Interviewer: The starting design is a 67-residue minibinder against a eukaryotic peptidyl-prolyl cis-trans isomerase.

The target is: MSGVPPDTWQPPTVALDTTMGTVVVELYWRHAPKTCKNFAELARRGYYTNTKFHRIIKEFMVQGGDPTGTGRGGASIFGKQFEDELNPELKFTGAGILAMANAGPDTNGSQFFLTLGPTQWLDGKHSIFGRVCQGMGVLNRIGMVETDGQDRPVDDIKIIRTNVAN

The starting design is: MVRIVYLSPEDAERLEELLRELRDRLRGVSIFVGEDYAELFKRTPEGAFYIYAHPREPYIAFQPRER

Predicted complex (target, then binder):
Amino acid sequence: MSGVPPDTWQPPTVALDTTMGTVVVELYWRHAPKTCKNFAELARRGYYTNTKFHRIIKEFMVQGGDPTGTGRGGASIFGKQFEDELNPELKFTGAGILAMANAGPDTNGSQFFLTLGPTQWLDGKHSIFGRVCQGMGVLNRIGMVETDGQDRPVDDIKIIRTNVAN
Amino acid sequence: MVRIVYLSPEDAERLEELLRELRDRLRGVSIFVGEDYAELFKRTPEGAFYIYAHPREPYIAFQPRER
Repeated sequence: MSGVPPDTWQPPTVALDTTMGTVVVELYWRHAPKTCKNFAELARRGYYTNTKFHRIIKEFMVQGGDPTGTGRGGASIFGKQFEDELNPELKFTGAGILAMANAGPDTNGSQFFLTLGPTQWLDGKHSIFGRVCQGMGVLNRIGMVETDGQDRPVDDIKIIRTNVAN
Repeated sequence: MVRIVYLSPEDAERLEELLRELRDRLRGVSIFVGEDYAELFKRTPEGAFYIYAHPREPYIAFQPRER
């Protein structure tokens, strides 16, 4: 809770070991330092361990990072929520973009999504803070799993563990 | 090129109420219902259609399929 890491701690990547394989994301510390710090520290703490990708929409995105699995949970290392870090250099132009899920402006907690293709209607609405640098094939397979009428995977897809690189 | 139309707060509120009511009754669309907002996503042959029915900065968007 009170363990906000120092500004000099900027691990370049985080590996998400999932039940379908490993996805490694590269973090954009220059563009979104507060958002990257939140994500990397939550990962280091094991906050994402055993969480599901609770919302998967084919050809759109894969969303997770909610310890409750309901789509309404999660908190940041700074408290319940924190402000957006929007950078005009970063646009939703393709697959493999890592961004924060939210419930409106400045409501970032712990939930994040990875895109499965261009999602430019989200430009300026979500903090982009990284990209997939390894395991895009794994992410594509995750994006193709069977889902129910509320976009929930029929069989849970979980983050088994996270590894923060130094 | 993505096209975005911003909604009035009144229209957004009505859309949110409708999406919340219809979430479990519509097929072939993705509807998410949050605490005070709702989203709809639909992939069509012509492109992606998206509704953001939120009290702050609501919009409807269409992103044409690349050719």

How does it sit?

Designer: Its strands cover a hydrophobic patch formed by the target's I57, F60, W121 and L122, with binder residues V2, F41, A48, Y50, Y59 and Q63 gathered around W121. The binder's E39 and R43 form salt bridges with target R55 and E59 respectively, and its loops reach the target stretch from N102 to P105. All structures and binding effects here are computed predictions, not experimental measurements.

Interviewer: Binder Q63, in the fifth strand, lies against target W121 and hydrogen-bonds to the backbone of Q120. Weaker or stronger: the binder with Q63W?

Designer: Much weaker, in the prediction, with no reliable placement on the target. Tryptophan is probably too bulky here and unable to reproduce glutamine's hydrogen bond.

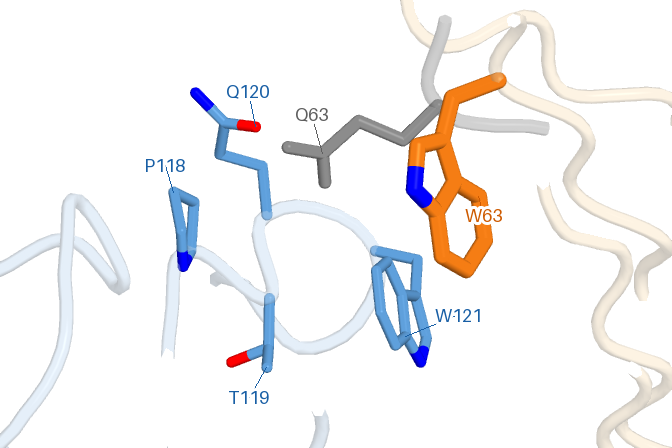
Q63W is shown with the old side chain gray, the new one orange, and target P118, T119, Q120 and W121 blue. These views use one predicted model apiece and draw its polar contacts as dashes; only those that persist from model to model count as bonds in the text.

Interviewer: Binder E57 sits in a loop without any lasting target contact. True or false: E57R strengthens binding.

Designer: True, predicted binding improves, and E57R is carried forward. The arginine lies near target K125, another positive charge, so the contacts don't explain the gain.

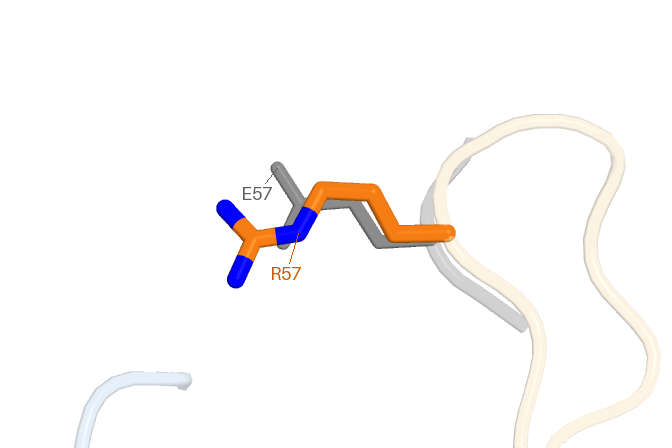
E57R is shown, with no target residue close enough to draw.

Interviewer: Binder H54, in a loop, hydrogen-bonds to the backbone of target A103 and rests against G104. Relative to the best design so far, would H54N be expected to raise or lower binding?

Designer: Lower it, most likely, and by a lot. Asparagine only grazes target A103 through P105, and binder Y37 loses its bond to the backbone of target N102. New contacts appear, including a hydrogen bond from binder Y52 to N102, but in this setting they apparently cannot make up for the loosened loops.

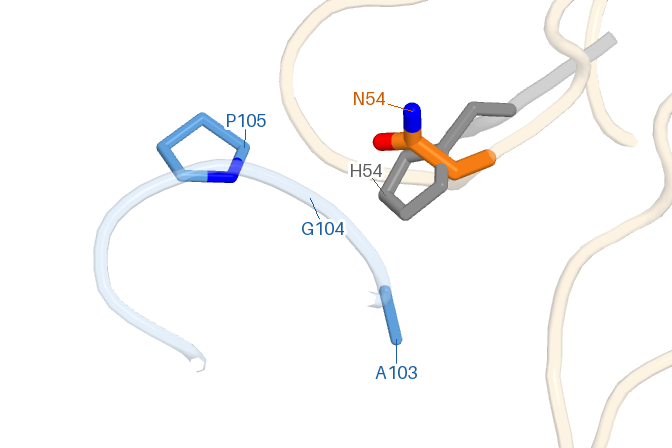
H54N is shown beside target A103, G104 and P105.

Interviewer: Binder Y50, in the fourth strand, touches target W121 and L122. Binder Y59, in the fifth, bonds to the W121 backbone and touches target K125, while H54 holds its loop contacts. Is the variant with Y50L, H54V and Y59W a stronger binder?

Designer: No, it is predicted to be far weaker, and its position is uncertain. Removing two rings and enlarging a third may spoil the fit, though no single edit can be blamed.

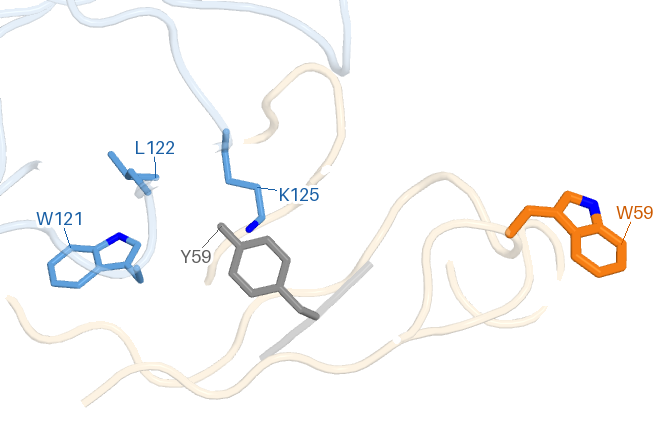
Y59W is shown laid onto the earlier design's pose, near target W121, L122 and K125.

Interviewer: In the binder's second strand, F32 lies against target R55 and V33 skims R72. In its third, F41 contacts target I57, F60 and W121. Weaker or stronger with F32R, V33T and F41L?

Designer: Far weaker, as modelled, with no dependable bound arrangement. Arginine might be repelled by target R55, and leucine may underfill the hydrophobic patch, but these effects aren't separated.

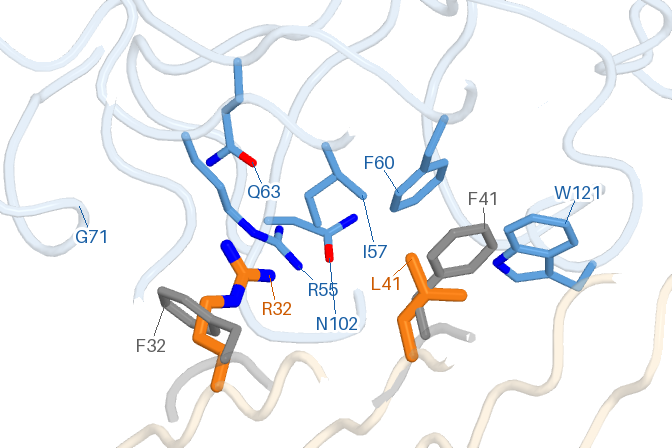
F41L and F32R are shown among target residues including R55, I57, F60 and W121.

Interviewer: Binder E35 is a loop residue with no consistent partner on the target. True or false: E35D strengthens binding.

Designer: False; predicted binding is essentially unchanged, so E35 stays. The shorter aspartate forms a salt bridge with target R72, but that may only just repay the cost of taking both charges away from water.

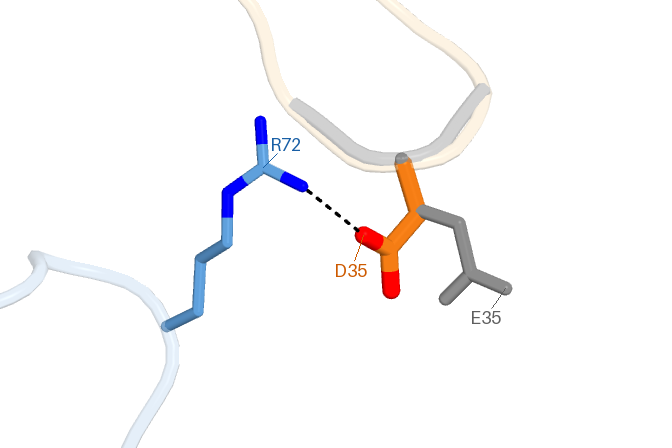
E35D is shown with target R72.

Interviewer: In the binder's loops, R23 brushes target Q150, and Y37 bonds to the backbone of target N102 and touches A103. Binder Q63 still meets target Q120 and W121. Should R23Y, Y37F and Q63I together raise or lower binding?

Designer: Lower it sharply, the prediction says, and no trustworthy complex emerges. Phenylalanine lacks tyrosine's hydroxyl and isoleucine lacks glutamine's amide, so lost hydrogen bonds to the target backbone are a plausible cause.

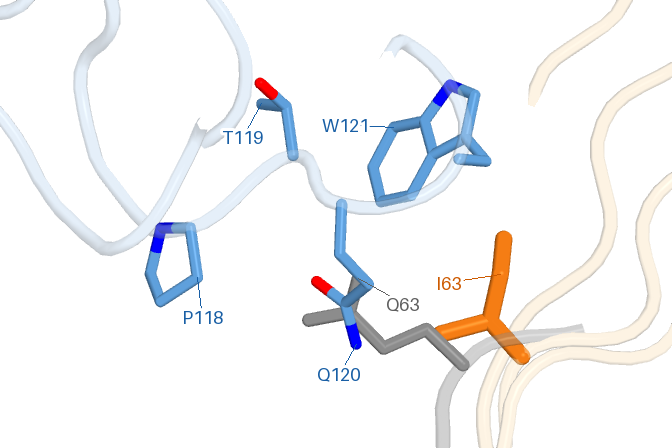
Q63I is shown near target P118, T119, Q120 and W121.

Interviewer: Binder Y50 leans on target W121 and L122. Is the Y50F variant a stronger binder?

Designer: No, it is expected to bind about as well, and isn't kept. Phenylalanine touches target F60 and W121, while binder A61 reaches W121 and binder Q63 bonds to the backbone of target P118. The ring seems to matter more here than the hydroxyl.

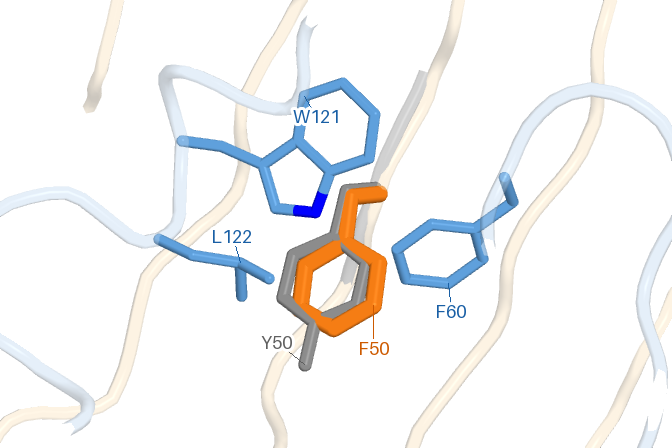
Y50F is shown with target F60, W121 and L122.

Interviewer: Binder D24, in a loop, hydrogen-bonds to target Q150. Weaker or stronger with D24G?

Designer: Neither, by prediction, so D24 remains in the best design so far. Glycine gives up the bond and only skims target G149, which suggests that this bond contributes little.

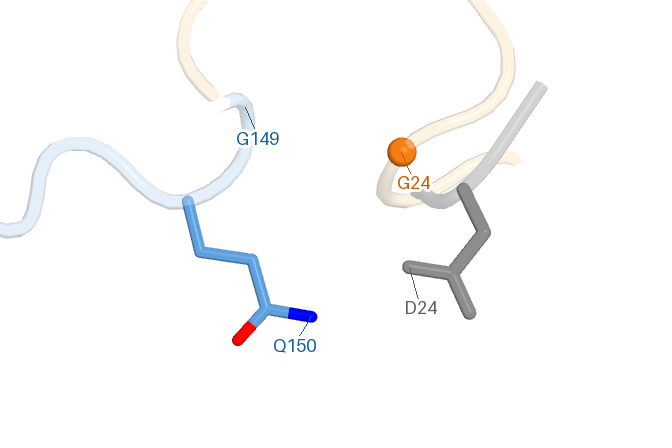
D24G is shown beside target G149 and Q150.

Interviewer: Binder F32 meets target R55, binder Y37 meets target N102 and A103, and binder Q63 meets target Q120 and W121. True or false: combining F32W, Y37H and Q63E strengthens binding.

Designer: False; computed binding gets much weaker. Tryptophan and glutamate keep the old partners, but histidine has no lasting contact. Binder H54 loses target G104, and binder Y50 trades target L122 for F60, although binder Y59 and A61 gain contact with W121. A looser hold on the target loop or the new negative charge could be responsible.

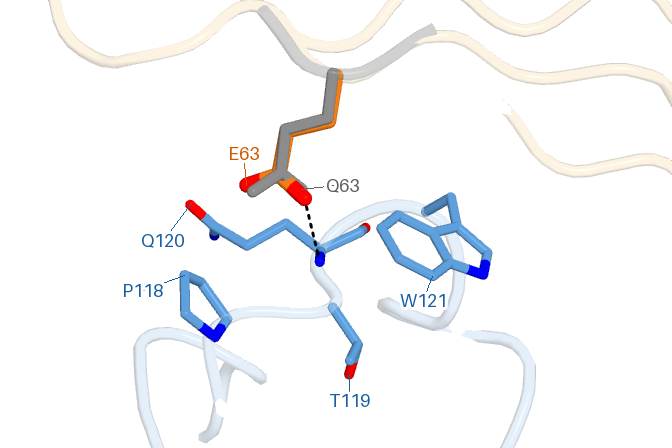
Q63E is shown with target P118, T119, Q120 and W121.

Interviewer: Binder S30, in the second strand, touches target I57 and hydrogen-bonds to D151. Binder P58, in a loop, and F62, in the fifth strand, have no regular target partners. Would S30G, P58A and F62Y raise or lower binding?

Designer: Lower it greatly, according to the prediction. Glycine hardly reaches target D151, and added contacts elsewhere with target F60, W121 and K125 don't compensate. Losing serine's bond may hurt, and adding a glycine while removing a proline could make the binder too flexible.

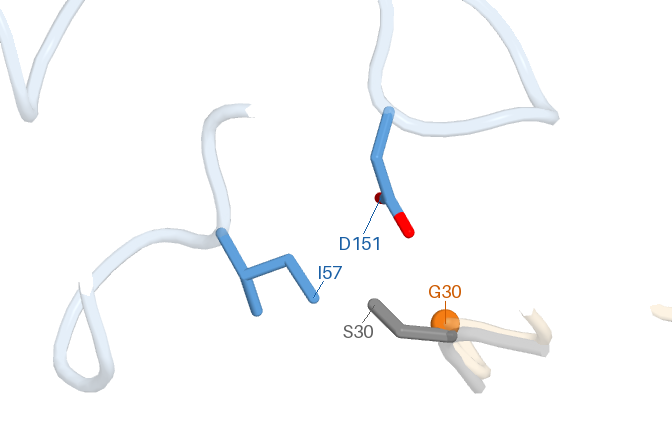
S30G is shown near target I57 and D151.

Interviewer: Binder A48, in the fourth strand, sits against target W121. Is the A48V variant a stronger binder?

Designer: No, its modelled binding is about the same, and alanine stays. Valine touches the same tryptophan, so the extra bulk seems to fit without adding anything useful.

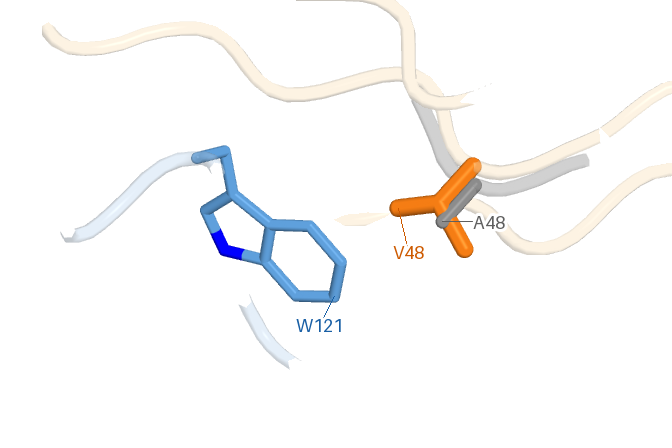
A48V is shown beside target W121.

Interviewer: Binder F41 spans target I57, F60 and W121. Weaker or stronger with F41M alone?

Designer: Predicted to be much weaker. Methionine reaches target F60 and W121 but misses I57, and binder Y50 loses target L122. Being hydrophobic is apparently not enough: a broad, rigid ring probably covers this patch better than a flexible chain.

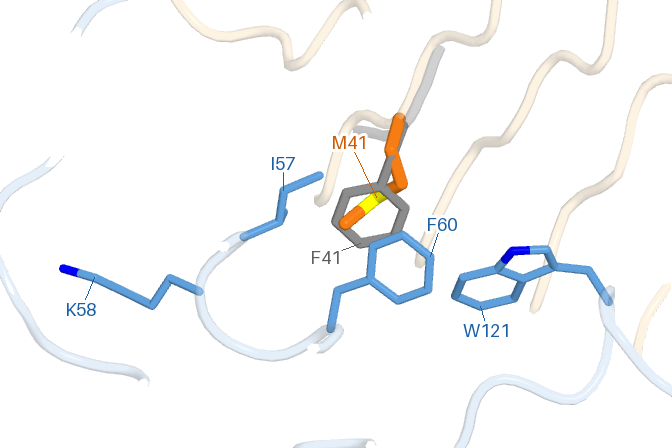
F41M is shown with target I57, K58, F60 and W121.

Interviewer: Binder R23 grazes target Q150, binder S30 meets target I57 and D151, and binder Y59 meets target W121 and K125. True or false: R23W, S30P and Y59H together strengthen binding.

Designer: False; expected binding falls steeply, and the binder has no convincing placement. Proline lacks the backbone NH used in strand pairing, and histidine may be too short to replace tyrosine's hydrogen bond. Either is only a possible cause.

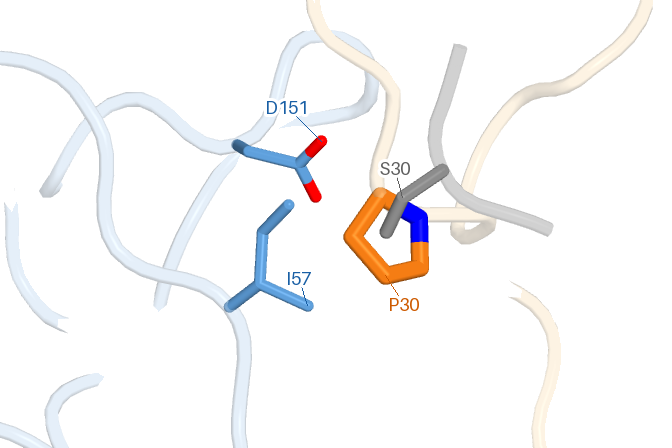
S30P is shown laid onto the earlier design's pose, near target I57 and D151.

Interviewer: Binder D24 bonds to target Q150. Binder Y52, in the fourth strand, lightly brushes target A103 and G104, the pair that binder H54 holds. Would D24G, Y52M and H54N be expected to raise or lower binding?

Designer: Raise it, most likely, and all three are carried forward with E57R. Glycine skims target G149, methionine grazes N102, and asparagine settles against G104. Binder Y6, F32 and Y50 gain contacts with target K125, G71 and F60 respectively, while binder Y37 loses its bond to N102.

Alone, D24G is predicted to be neutral and H54N very harmful, so the edits appear to depend on each other. Perhaps replacing the bulky Y52 lets the asparagine's loop sit closer, but no design isolates Y52M.

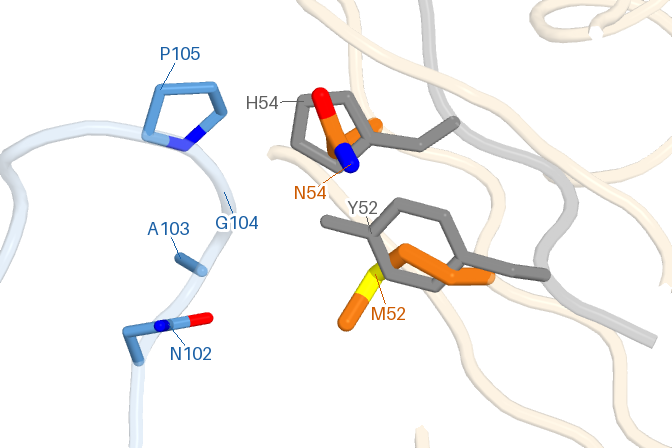
H54N and Y52M are shown with target N102, A103, G104 and P105.

Interviewer: Binder P9, in the helix, makes no sustained target contact. Is the P9A variant a stronger binder?

Designer: No, it is predicted to bind about as well, so proline stays. Alanine doesn't engage the target either, which probably explains the lack of change.

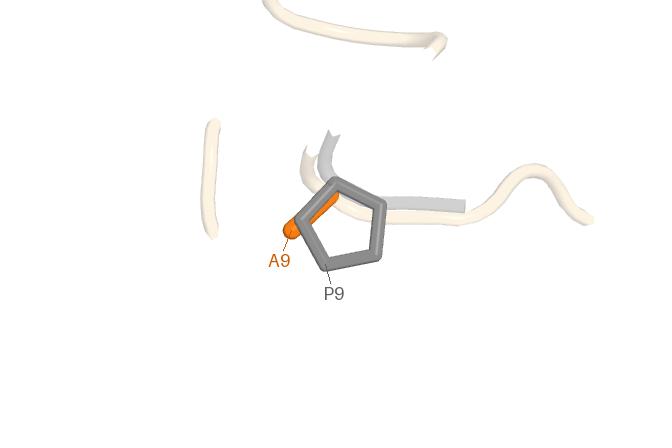
P9A is shown, with no target residue near enough to draw.

Interviewer: Binder Y37 now simply rests on target A103. Weaker or stronger with Y37H?

Designer: Neither, as computed, and tyrosine is retained. Histidine keeps the A103 contact. With the hydrogen bond to target N102 already gone, a smaller ring seems sufficient.

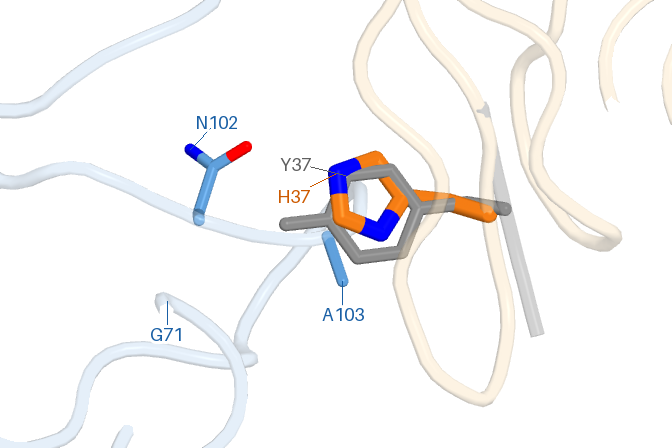
Y37H is shown near target G71, N102 and A103.

Interviewer: Binder V2, in a loop, touches target W121, and binder S30 meets target I57 and D151. Binder R57 now lies along target P105 and K125, bonding to the K125 backbone. True or false: V2Q, S30G and R57Y strengthen binding.

Designer: False; predicted binding gets far weaker, with no well-defined docking position. The edits put a polar group beside the tryptophan and remove the serine and arginine that supply hydrogen bonds, and any of these could contribute.

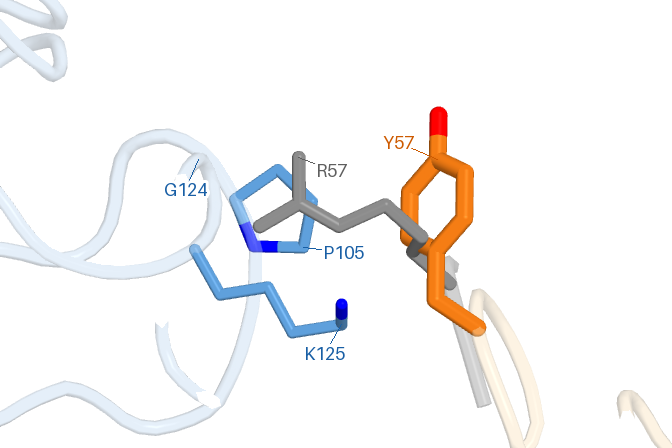
R57Y is shown with target P105, G124 and K125.

Interviewer: Which design comes out best overall?

Designer: The one carrying D24G, Y52M, H54N and E57R. It is predicted to bind far better than the start, with a confidently modelled interface.

Its sequence is: MVRIVYLSPEDAERLEELLRELRGRLRGVSIFVGEDYAELFKRTPEGAFYIMANPRRPYIAFQPRER

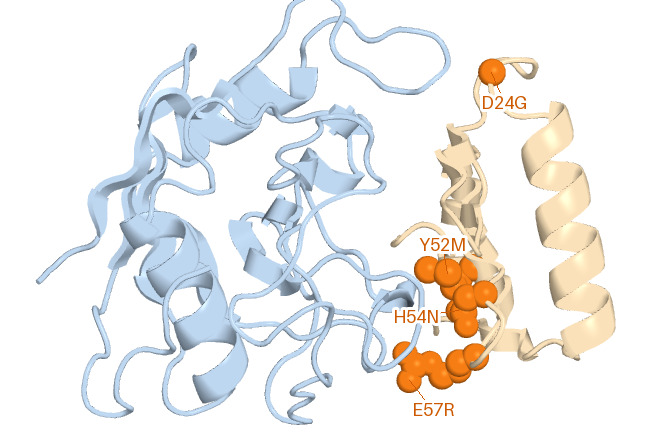
The whole final complex is shown with the target pale blue, the binder pale orange, and side chains that differ from the start as orange spheres.

Interviewer: What does this target want from a binder?

Designer: The predictions favor hydrophobic cover over target I57, F60, W121 and L122. On the binder, that means phenylalanine at 41, tyrosine or phenylalanine at 50, and a small nonpolar residue at 48, with V2 alongside.

Around that center, they favor polar side chains that reach the target backbone: binder Q63 to Q120, Y59 to W121, and R57 to K125. Binder S30 bonds to target D151, and every design replacing it fares much worse, though always alongside other edits. Binder E39, R43 and R56 pair with target R55, E59 and D106 respectively, but no edit tests them. By the target's N102 to P105 loop, binder N54 is favored only in the company of M52 and G24.

The predictions argue against tryptophan at binder position 63, methionine at 41, and H54N alone. They also counsel caution in replacing several well-engaged residues at once, especially those around target W121 or bonded to the target's backbone.